Reshaping a minibinder for a Bacteroides RagB/SusD protein

A phenylalanine, flanked by tyrosines and charged side chains, marks the site studied here on a RagB/SusD family nutrient uptake outer membrane protein from Bacteroides. Nothing here was measured in a laboratory: all structures and binding effects are computed predictions.

Target sequence: MDNVWAGMTEALTDQLKYGSYNYMAKCQIPSEIAYGGSVLTVNYVSTYLGNWGTMYEYVRRVNEGINKLKKYASFGQADEERLEAEMRFFRGYLYTDLLKRYKEVIIYDENLDNIKKDMPVSSEADGWNFVYNDLKYAGEHLPVDKTPNGRLTSGAAYAMLSRAMLYAERWDDARIAAEKVMEWVMN

Starting minibinder, 69 residues: SPDELEEFILELKIEMFSKLLKELVELYKNDGAPPEFFREARAELEAAKKELEEELEEVRRRRREREEQ

Predicted structure:
């Protein structure tokens, strides 16, 4: 258990059915960005961190990153795949949070240079499929090494996928992703 | 430019890790996770963020050197 994401995953898979996965929805608003400056609070976070506008700003930046990666990158195939996997991990994470809170959300991806102002919301099922595809890609293309050089790992991605699929009530997908985490831990 | 893309991606990653660190603190406060797990997880995320910040500074320094030529 050398990676923070692997450790979080093991704890979560043992406790997940109905226990702590609603935990983040009950979290307090951080009064400042830095950990050291924050007073411990138990207030509901939906006013500040759960604001859909703020979440969509992050989504837009991630989509810009993927788009620019596709247009301008010359880092080499392996590095480009890893960078895309990192961006899709973040996008999957962001949309997991959005879907937990709002259920039906507008899905933006990197292929929407012509985004229209009146975009329709997607069904909850389509939203969770979007998350699934992002986090699966991340699991398949992030490093499997447990050496934490400030990088996300395949295990972290599959852990997030398993958690997202529990929120989606997609029990088989959650179990399969958890099995991938177990393979990663034992390797 | 490649340097601009690299800088953009690093800035975004640092911001996303900062968000994850804040959520980890709240998870510990409200879920009662074992203290050693929390300390290890926080230390790994802080180290990862620090490495990203150092990498960003190196990219920015290289860009400045290129402009000064």
């Amino acid at each position: 258990m050398d990676n923070v994401w692997a450790g979080m995953t093991e704890a979560l898979t043992d406790q997940l059915k109905y226990g702590s996965y609603n935990y983040m929805a009950k979290c307090q608003i951080p009064s400042e960005i830095a950990y050291g400056g924050s007073v411990l609070t138990v207030n509901y976070v939906s006013t500040y961190l759960g604001n859909w506008g703020t979440m969509y700003e992050y989504v837009r930046r991630v989509n810009e990153g993927i788009n620019k990666l596709k247009k301008y990158a010359s880092f080499g195939q392996a590095d480009e795949e890893r960078l895309e996997a990192e961006m899709r991990f973040f996008r999957g994470y962001l949309y997991t949070d959005l879907l937990k809170r709002y259920k039906e959300v507008i899905i933006y991806d990197e292929n929407l240079d012509n985004i229209k102002k009146d975009m329709p919301v997607s069904s909850e099922a389509d939203g969770w499929n979007f998350v699934y595809n992002d986090l699966k890609y991340a699991g398949e293309h992030l490093p499997v090494d447990k050496t934490p050089n400030g990088r996300l790992t395949s295990g972290a991605a599959y852990a997030m996928l398993s958690r997202a699929m529990l929120y989606a009530e997609r029990w088989d997908d959650a179990r399969i992703a958890a099995e991938k985490v177990m393979e990663w831990v034992m390797n | 430019s490649p340097d601009e893309l690299e800088e953009f991606i690093l800035e975004l990653k640092i911001e996303m890790f900062s968000k994850l660190l804040k959520e980890l603190v709240e998870l510990y406060k409200n879920d009662g996770a074992p203290p050693e797990f929390f300390r290890e997880a926080r230390a790994e995320l802080e180290a990862a963020k620090k490495e990203l910040e150092e990498e960003l500074e190196e990219v920015r320094r290289r860009r400045r050197e290129r402009e000064e030529q």

The binder's first helix rests Leu12 against target Arg61, Val62 and Met87, and Met16 against target Tyr58 and that phenylalanine, Phe90. From the second helix, Glu55 forms a salt bridge with target Arg151. Every substitution is in the binder. Each variant is built on and compared with the reference, the best design so far, which is initially the starting design.

Variant 1. What do Glu23Gln and Lys29Ala do in the first helix? Result: Predicted binding is about the same, and the reference stays. Glu23 hydrogen-bonds to target Tyr93; in a shifted pose, the glutamine leans on that ring and hydrogen-bonds to target Asp97 instead. One polar contact may simply replace another. Position 29 has no lasting contact in either form.

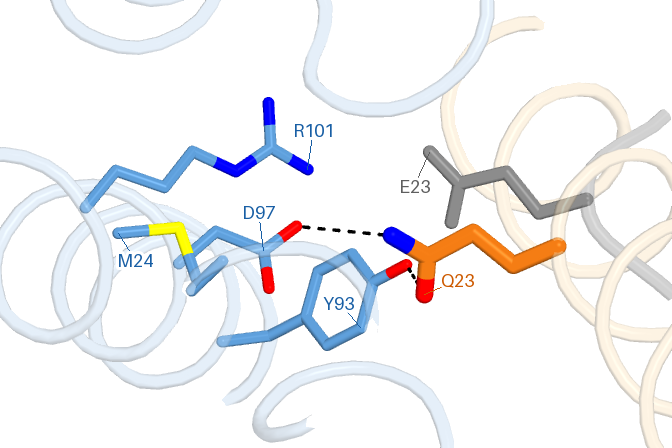
Glu23Gln near target Tyr93 and Asp97, with the old side chain gray, the new one orange and target residues blue. These views use one predicted model apiece and draw its polar contacts as dashes; a bond that most other predictions lack is treated as absent in the text.

Variant 2. What about a leucine in each helix, through Glu23Leu and Ala41Leu? Result: The modelled interaction gets weaker, and the pair is dropped. Leucine cannot make Glu23's hydrogen bond to target Tyr93, and it adds bulk where Ala41 only grazes target Val4. Either might matter, but the variant cannot be placed reliably on the target.

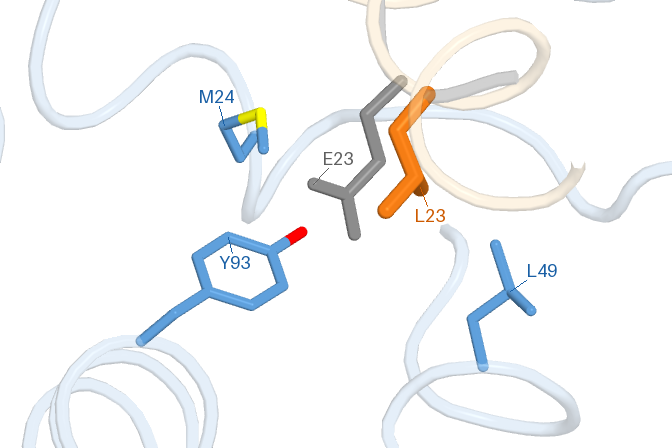
Glu23Leu with target Met24, Leu49 and Tyr93.

Variant 3. How does the binder respond to Leu12His in the first helix and Leu45Ala in the second? Result: The pair is predicted to impair binding and is discarded. Polar histidine may suit target Val62 and Met87 poorly, while alanine shortens the side chain that lay against target Val4. With no trustworthy pose, the two effects cannot be separated here.

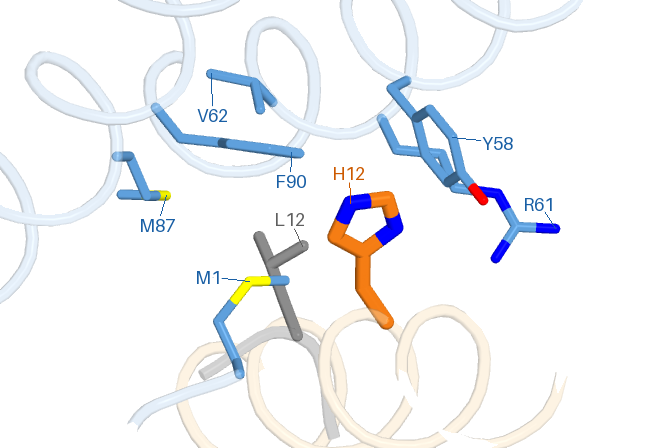
Leu12His among target Arg61, Val62, Met87 and Phe90.

Variant 4. Does Glu26Val, late in the first helix, make a difference? Result: Modelled binding holds roughly level, so the reference stands. The glutamate has no consistent partner, whereas valine meets target Tyr44 and Tyr48 as the binder moves. The contacts do not explain why this added nonpolar packing brings no gain.

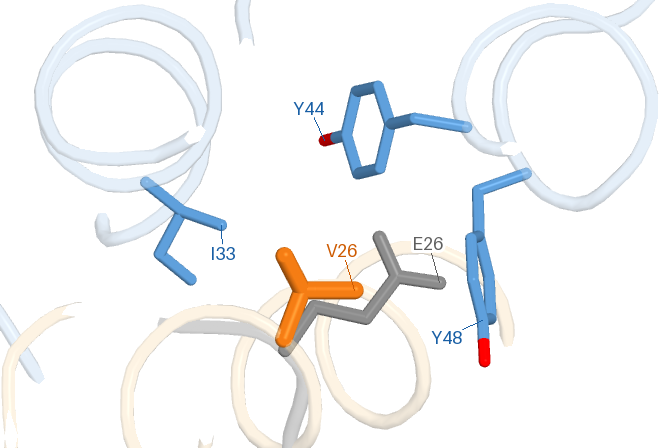
Glu26Val beside target Ile33, Tyr44 and Tyr48.

Variant 5. What follows from Leu21Tyr in the first helix? Result: Predicted binding is essentially unchanged, and leucine stays. Neither side chain engages the target steadily. Elsewhere, binder Lys19 gains contact with target Tyr58, and binder Leu20 with target Phe89 and Phe90, without evident benefit.

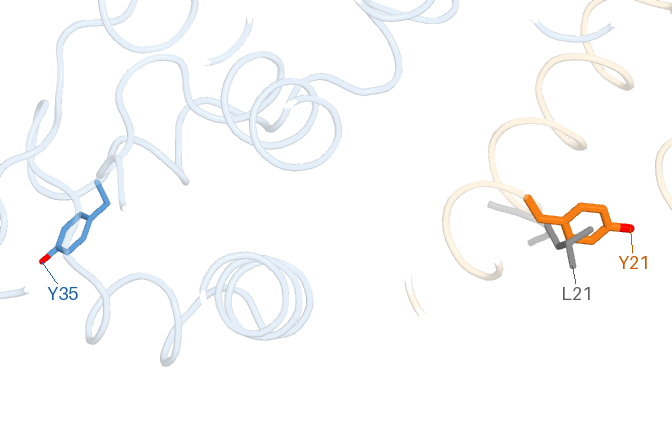
Leu21Tyr shown with target Tyr35.

Variant 6. What if Leu45Gly removes a side chain from the second helix? Result: The modelled interaction is about as strong as before, and the reference is retained. Contact with target Val4 disappears, while a shift brings binder Lys19 against target Tyr58 and binder Asp31 against target Tyr18. Leu45 thus seems dispensable, which makes Leu12His the likelier cause of the loss in variant 3.

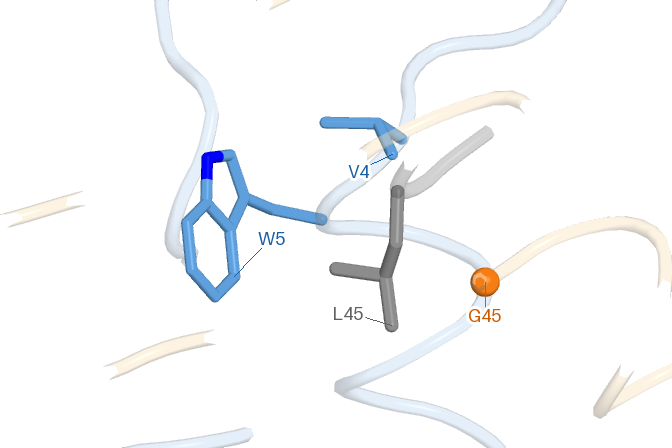
Leu45Gly near target Val4 and Trp5.

Variant 7. Does shortening an acidic side chain with Glu26Asp matter? Result: It has little effect on predicted binding and is not adopted. Neither acid holds a target contact. The binder repositions, with its Lys19 reaching target Tyr58 and its Phe8 leaving target Arg61. Taken with the valine, this suggests that position 26 is tolerant.

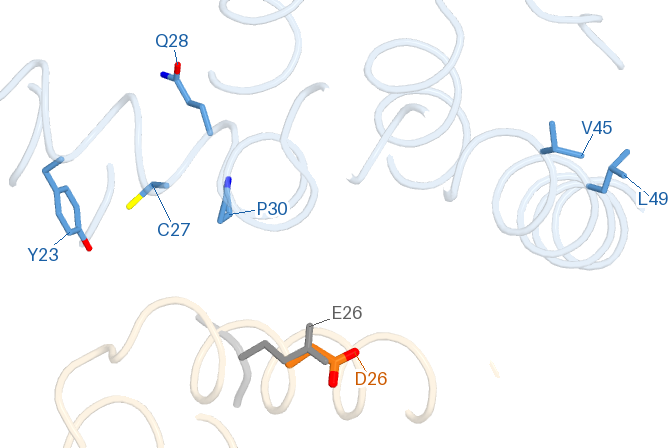
Glu26Asp with target Gln28, Pro30, Val45 and Leu49.

Variant 8. How do Lys22Trp in the first helix and Leu52Gln in the second fare? Result: Together they weaken the modelled interaction, so neither is kept. In the reference, Lys22 has no regular partner and Leu52 only brushes target Arg151. Such sparse contacts do not explain the loss, and the variant's placement is too uncertain to help.

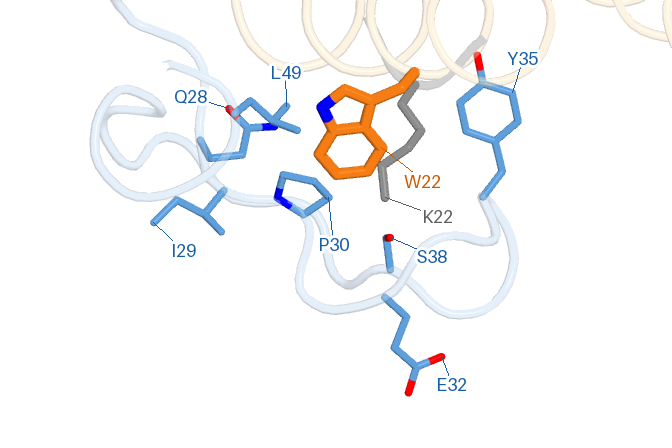
Lys22Trp with target Ile29, Pro30, Tyr35 and Leu49.

Variant 9. What comes of pairing Lys22Arg with Leu27Ala in the first helix? Result: Computed binding stays much the same, as does the choice of reference. In an altered pose, arginine keeps the positive charge and adds a hydrogen bond to target Tyr58. Position 27 has no steady partner before or after. The new bond may do little more than replace one to water.

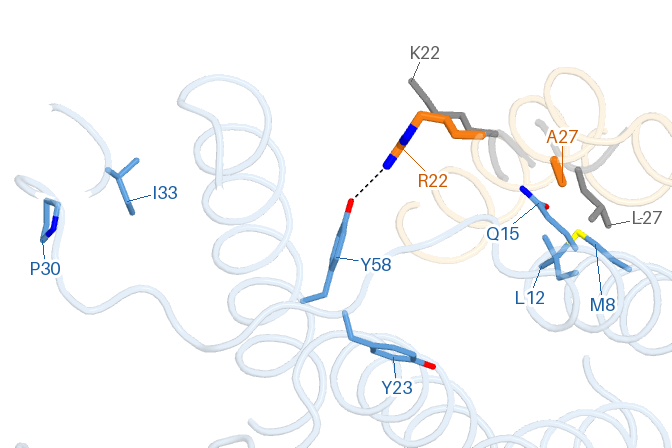
Leu27Ala and Lys22Arg with target Tyr23, Pro30, Ile33 and Tyr58.

Variant 10. What happens with Leu12Arg and Leu24Met, both in the first helix? Result: Binding is predicted to be impaired, and the pair is set aside. No dependable pose emerges. Leu24 has no persistent target contact, so suspicion falls on placing a charge where Leu12 meets target Val62, Met87 and the positive Arg61. The histidine variant fits this preference for a nonpolar residue, though neither replacement is tested alone.

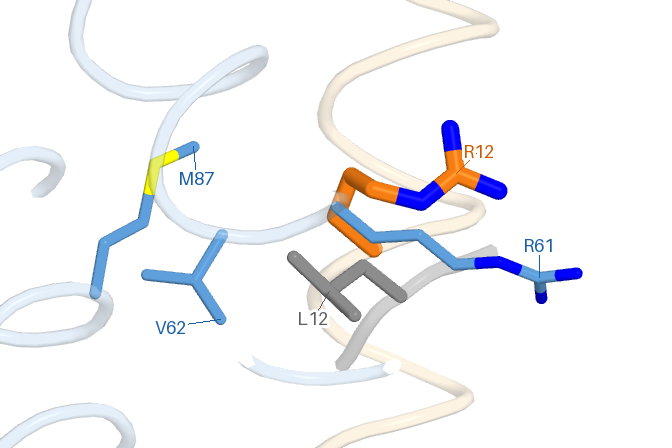
Leu12Arg beside target Arg61, Val62 and Met87.

Variant 11. What is the effect of Glu6Lys and Lys13Leu in the first helix? Result: The modelled interaction gets stronger, and this variant becomes the reference. Lys13 touches target Phe90 and forms a salt bridge with Glu86, but lies near the target's positive Arg82 and Arg151. Leucine rests on Glu86 and Phe90 without that repulsion. Lys6 reaches target Phe75, where the glutamate had no stable contact. As the pose adjusts, binder Ile9, Leu20 and Ala48 gain target Leu69, Phe90 and Arg151 respectively, while binder Lys19 leaves target Tyr93. Relief of repulsion plausibly outweighs the lost salt bridge, but the credit belongs to the pair.

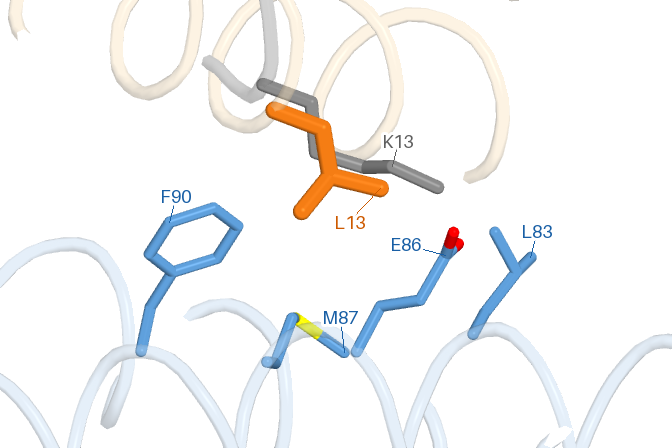
Lys13Leu among target Leu83, Glu86, Met87 and Phe90.

Variant 12. What about Leu13Ser together with Pro34Trp in the binder's loop? Result: The modelled interaction gets far weaker, leaving variant 11 as the reference. Small, polar serine probably cannot cover target Glu86 and Phe90 as leucine does. Pro34 has no firm target contact, but replacing its rigid ring could disturb the turn between the helices. Both explanations are tentative, since the bound arrangement is unresolved.

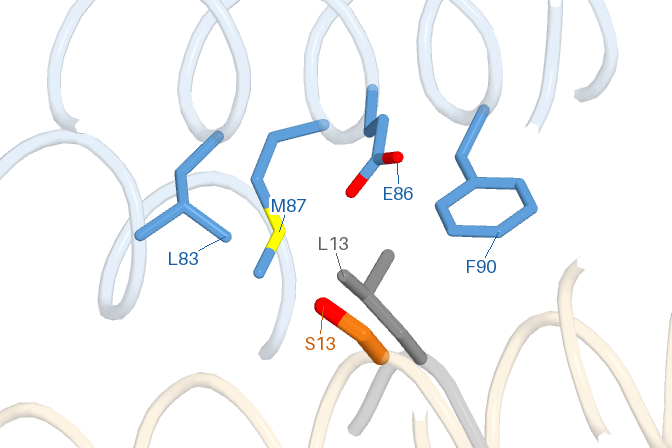
Leu13Ser among target Leu83, Glu86, Met87 and Phe90.

Variant 13. How does Lys19Met, midway along the first helix, affect the design? Result: It is predicted to improve binding greatly and gives the new reference. Lysine only skims target Tyr58, whereas methionine settles against target Leu49, Tyr58 and Tyr93. A flexible, uncharged chain probably suits this aromatic and aliphatic patch because it can be buried without stripping water from a charge. With the accompanying shift, binder Leu5, Lys22 and Ala48 pick up target Tyr72, Tyr48 and Gly150 respectively, and binder Met16 loses target Leu94.

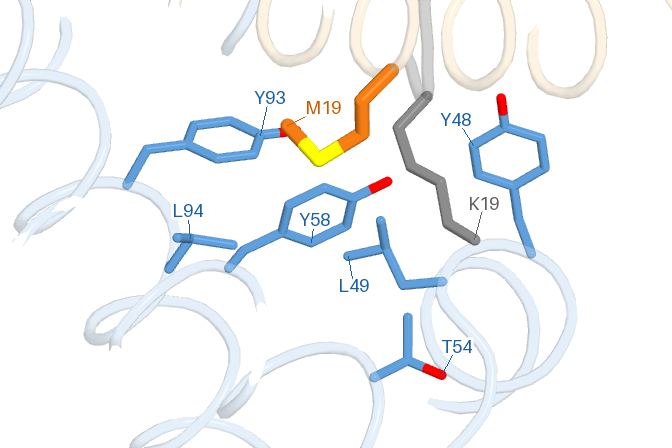
Lys19Met with target Leu49, Tyr58, Tyr93 and Leu94.

Variant 14. What do Lys6Arg in the first helix and Leu52Phe in the second change? Result: Predicted binding hardly moves, so variant 13 remains the reference. Arginine keeps the contact with target Phe75 and adds a salt bridge to target Asp79; phenylalanine lies against target Arg151 as leucine did. Meanwhile binder Pro2 loses Phe75, and binder Glu55 loses its salt bridge to Arg151. The gains and losses may cancel.

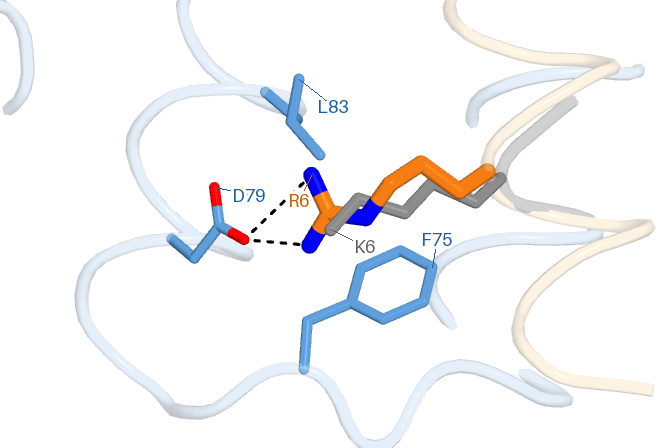
Lys6Arg near target Phe75, Asp79 and Leu83.

Variant 15. What if Glu44Ser and Glu51Ser remove two negative charges from the second helix? Result: The pair strengthens the modelled interaction and is carried forward. Glu44 touches target Tyr21 and hydrogen-bonds to its backbone, whereas Ser44 merely grazes target Gly150. Glu51 hydrogen-bonds to target Asn149 and forms a salt bridge with Arg151; Ser51 stays against that arginine and hydrogen-bonds to it. The binder resettles, its Lys6 meeting target Leu83, its Leu13 meeting target Met87 and its Asp31 hydrogen-bonding to target Tyr44, while its Glu15 leaves target Tyr58. Shorter side chains may allow a better overall fit, though neither serine is tested separately.

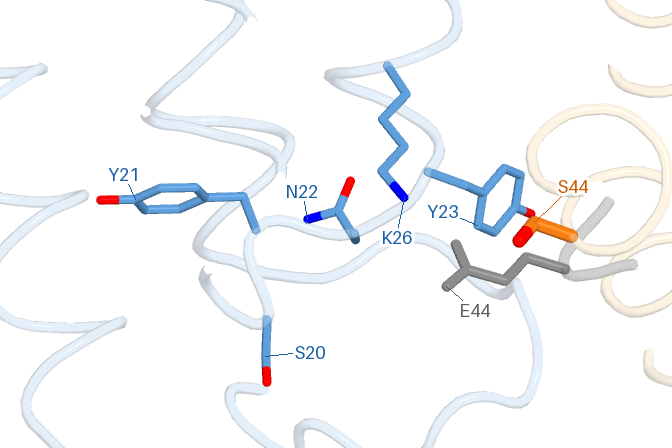
Glu44Ser with target Ser20, Tyr21 and Asn22.

The best design overall is variant 15, which carries Glu6Lys, Lys13Leu, Lys19Met, Glu44Ser and Glu51Ser. Its interface is modelled with confidence, and its predicted binding is far better than that of the starting design.

Final sequence: SPDELKEFILELLIEMFSMLLKELVELYKNDGAPPEFFREARASLEAAKKSLEEELEEVRRRRREREEQ

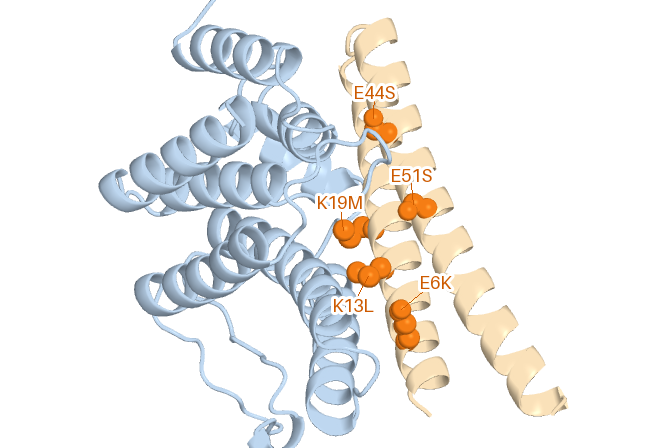
The whole final complex, with the target pale blue, the binder pale orange and side chains that differ from the start as orange spheres.

What does this target want from a binder? The predictions favor a continuous nonpolar face on the first helix. Binder Leu5, Phe8 and Ile9 cover the region around target Lys68, Leu69 and Phe75. Binder Leu12, Leu13, Met16, Phe17 and Leu20 span target Val62, Met87 and Phe90. Binder Met19, the clearest single gain, extends this face onto target Leu49, Tyr58 and Tyr93.

At the edges, the models favor polar partners. Binder Lys6 pairs with target Asp79, and binder Glu55 with target Arg82 and Arg151. Binder Lys22, Glu23 and Asp31 hydrogen-bond to target Tyr48, Tyr93 and Tyr44 respectively. At binder positions 44 and 51, two small serines are preferred to two glutamates.

The predictions argue against lysine at binder position 19 and, less directly because those substitutions come in pairs, against polar or charged residues at 12 and 13. Extra peripheral contacts, such as those of binder Val26 or Arg22, do not necessarily improve predicted binding.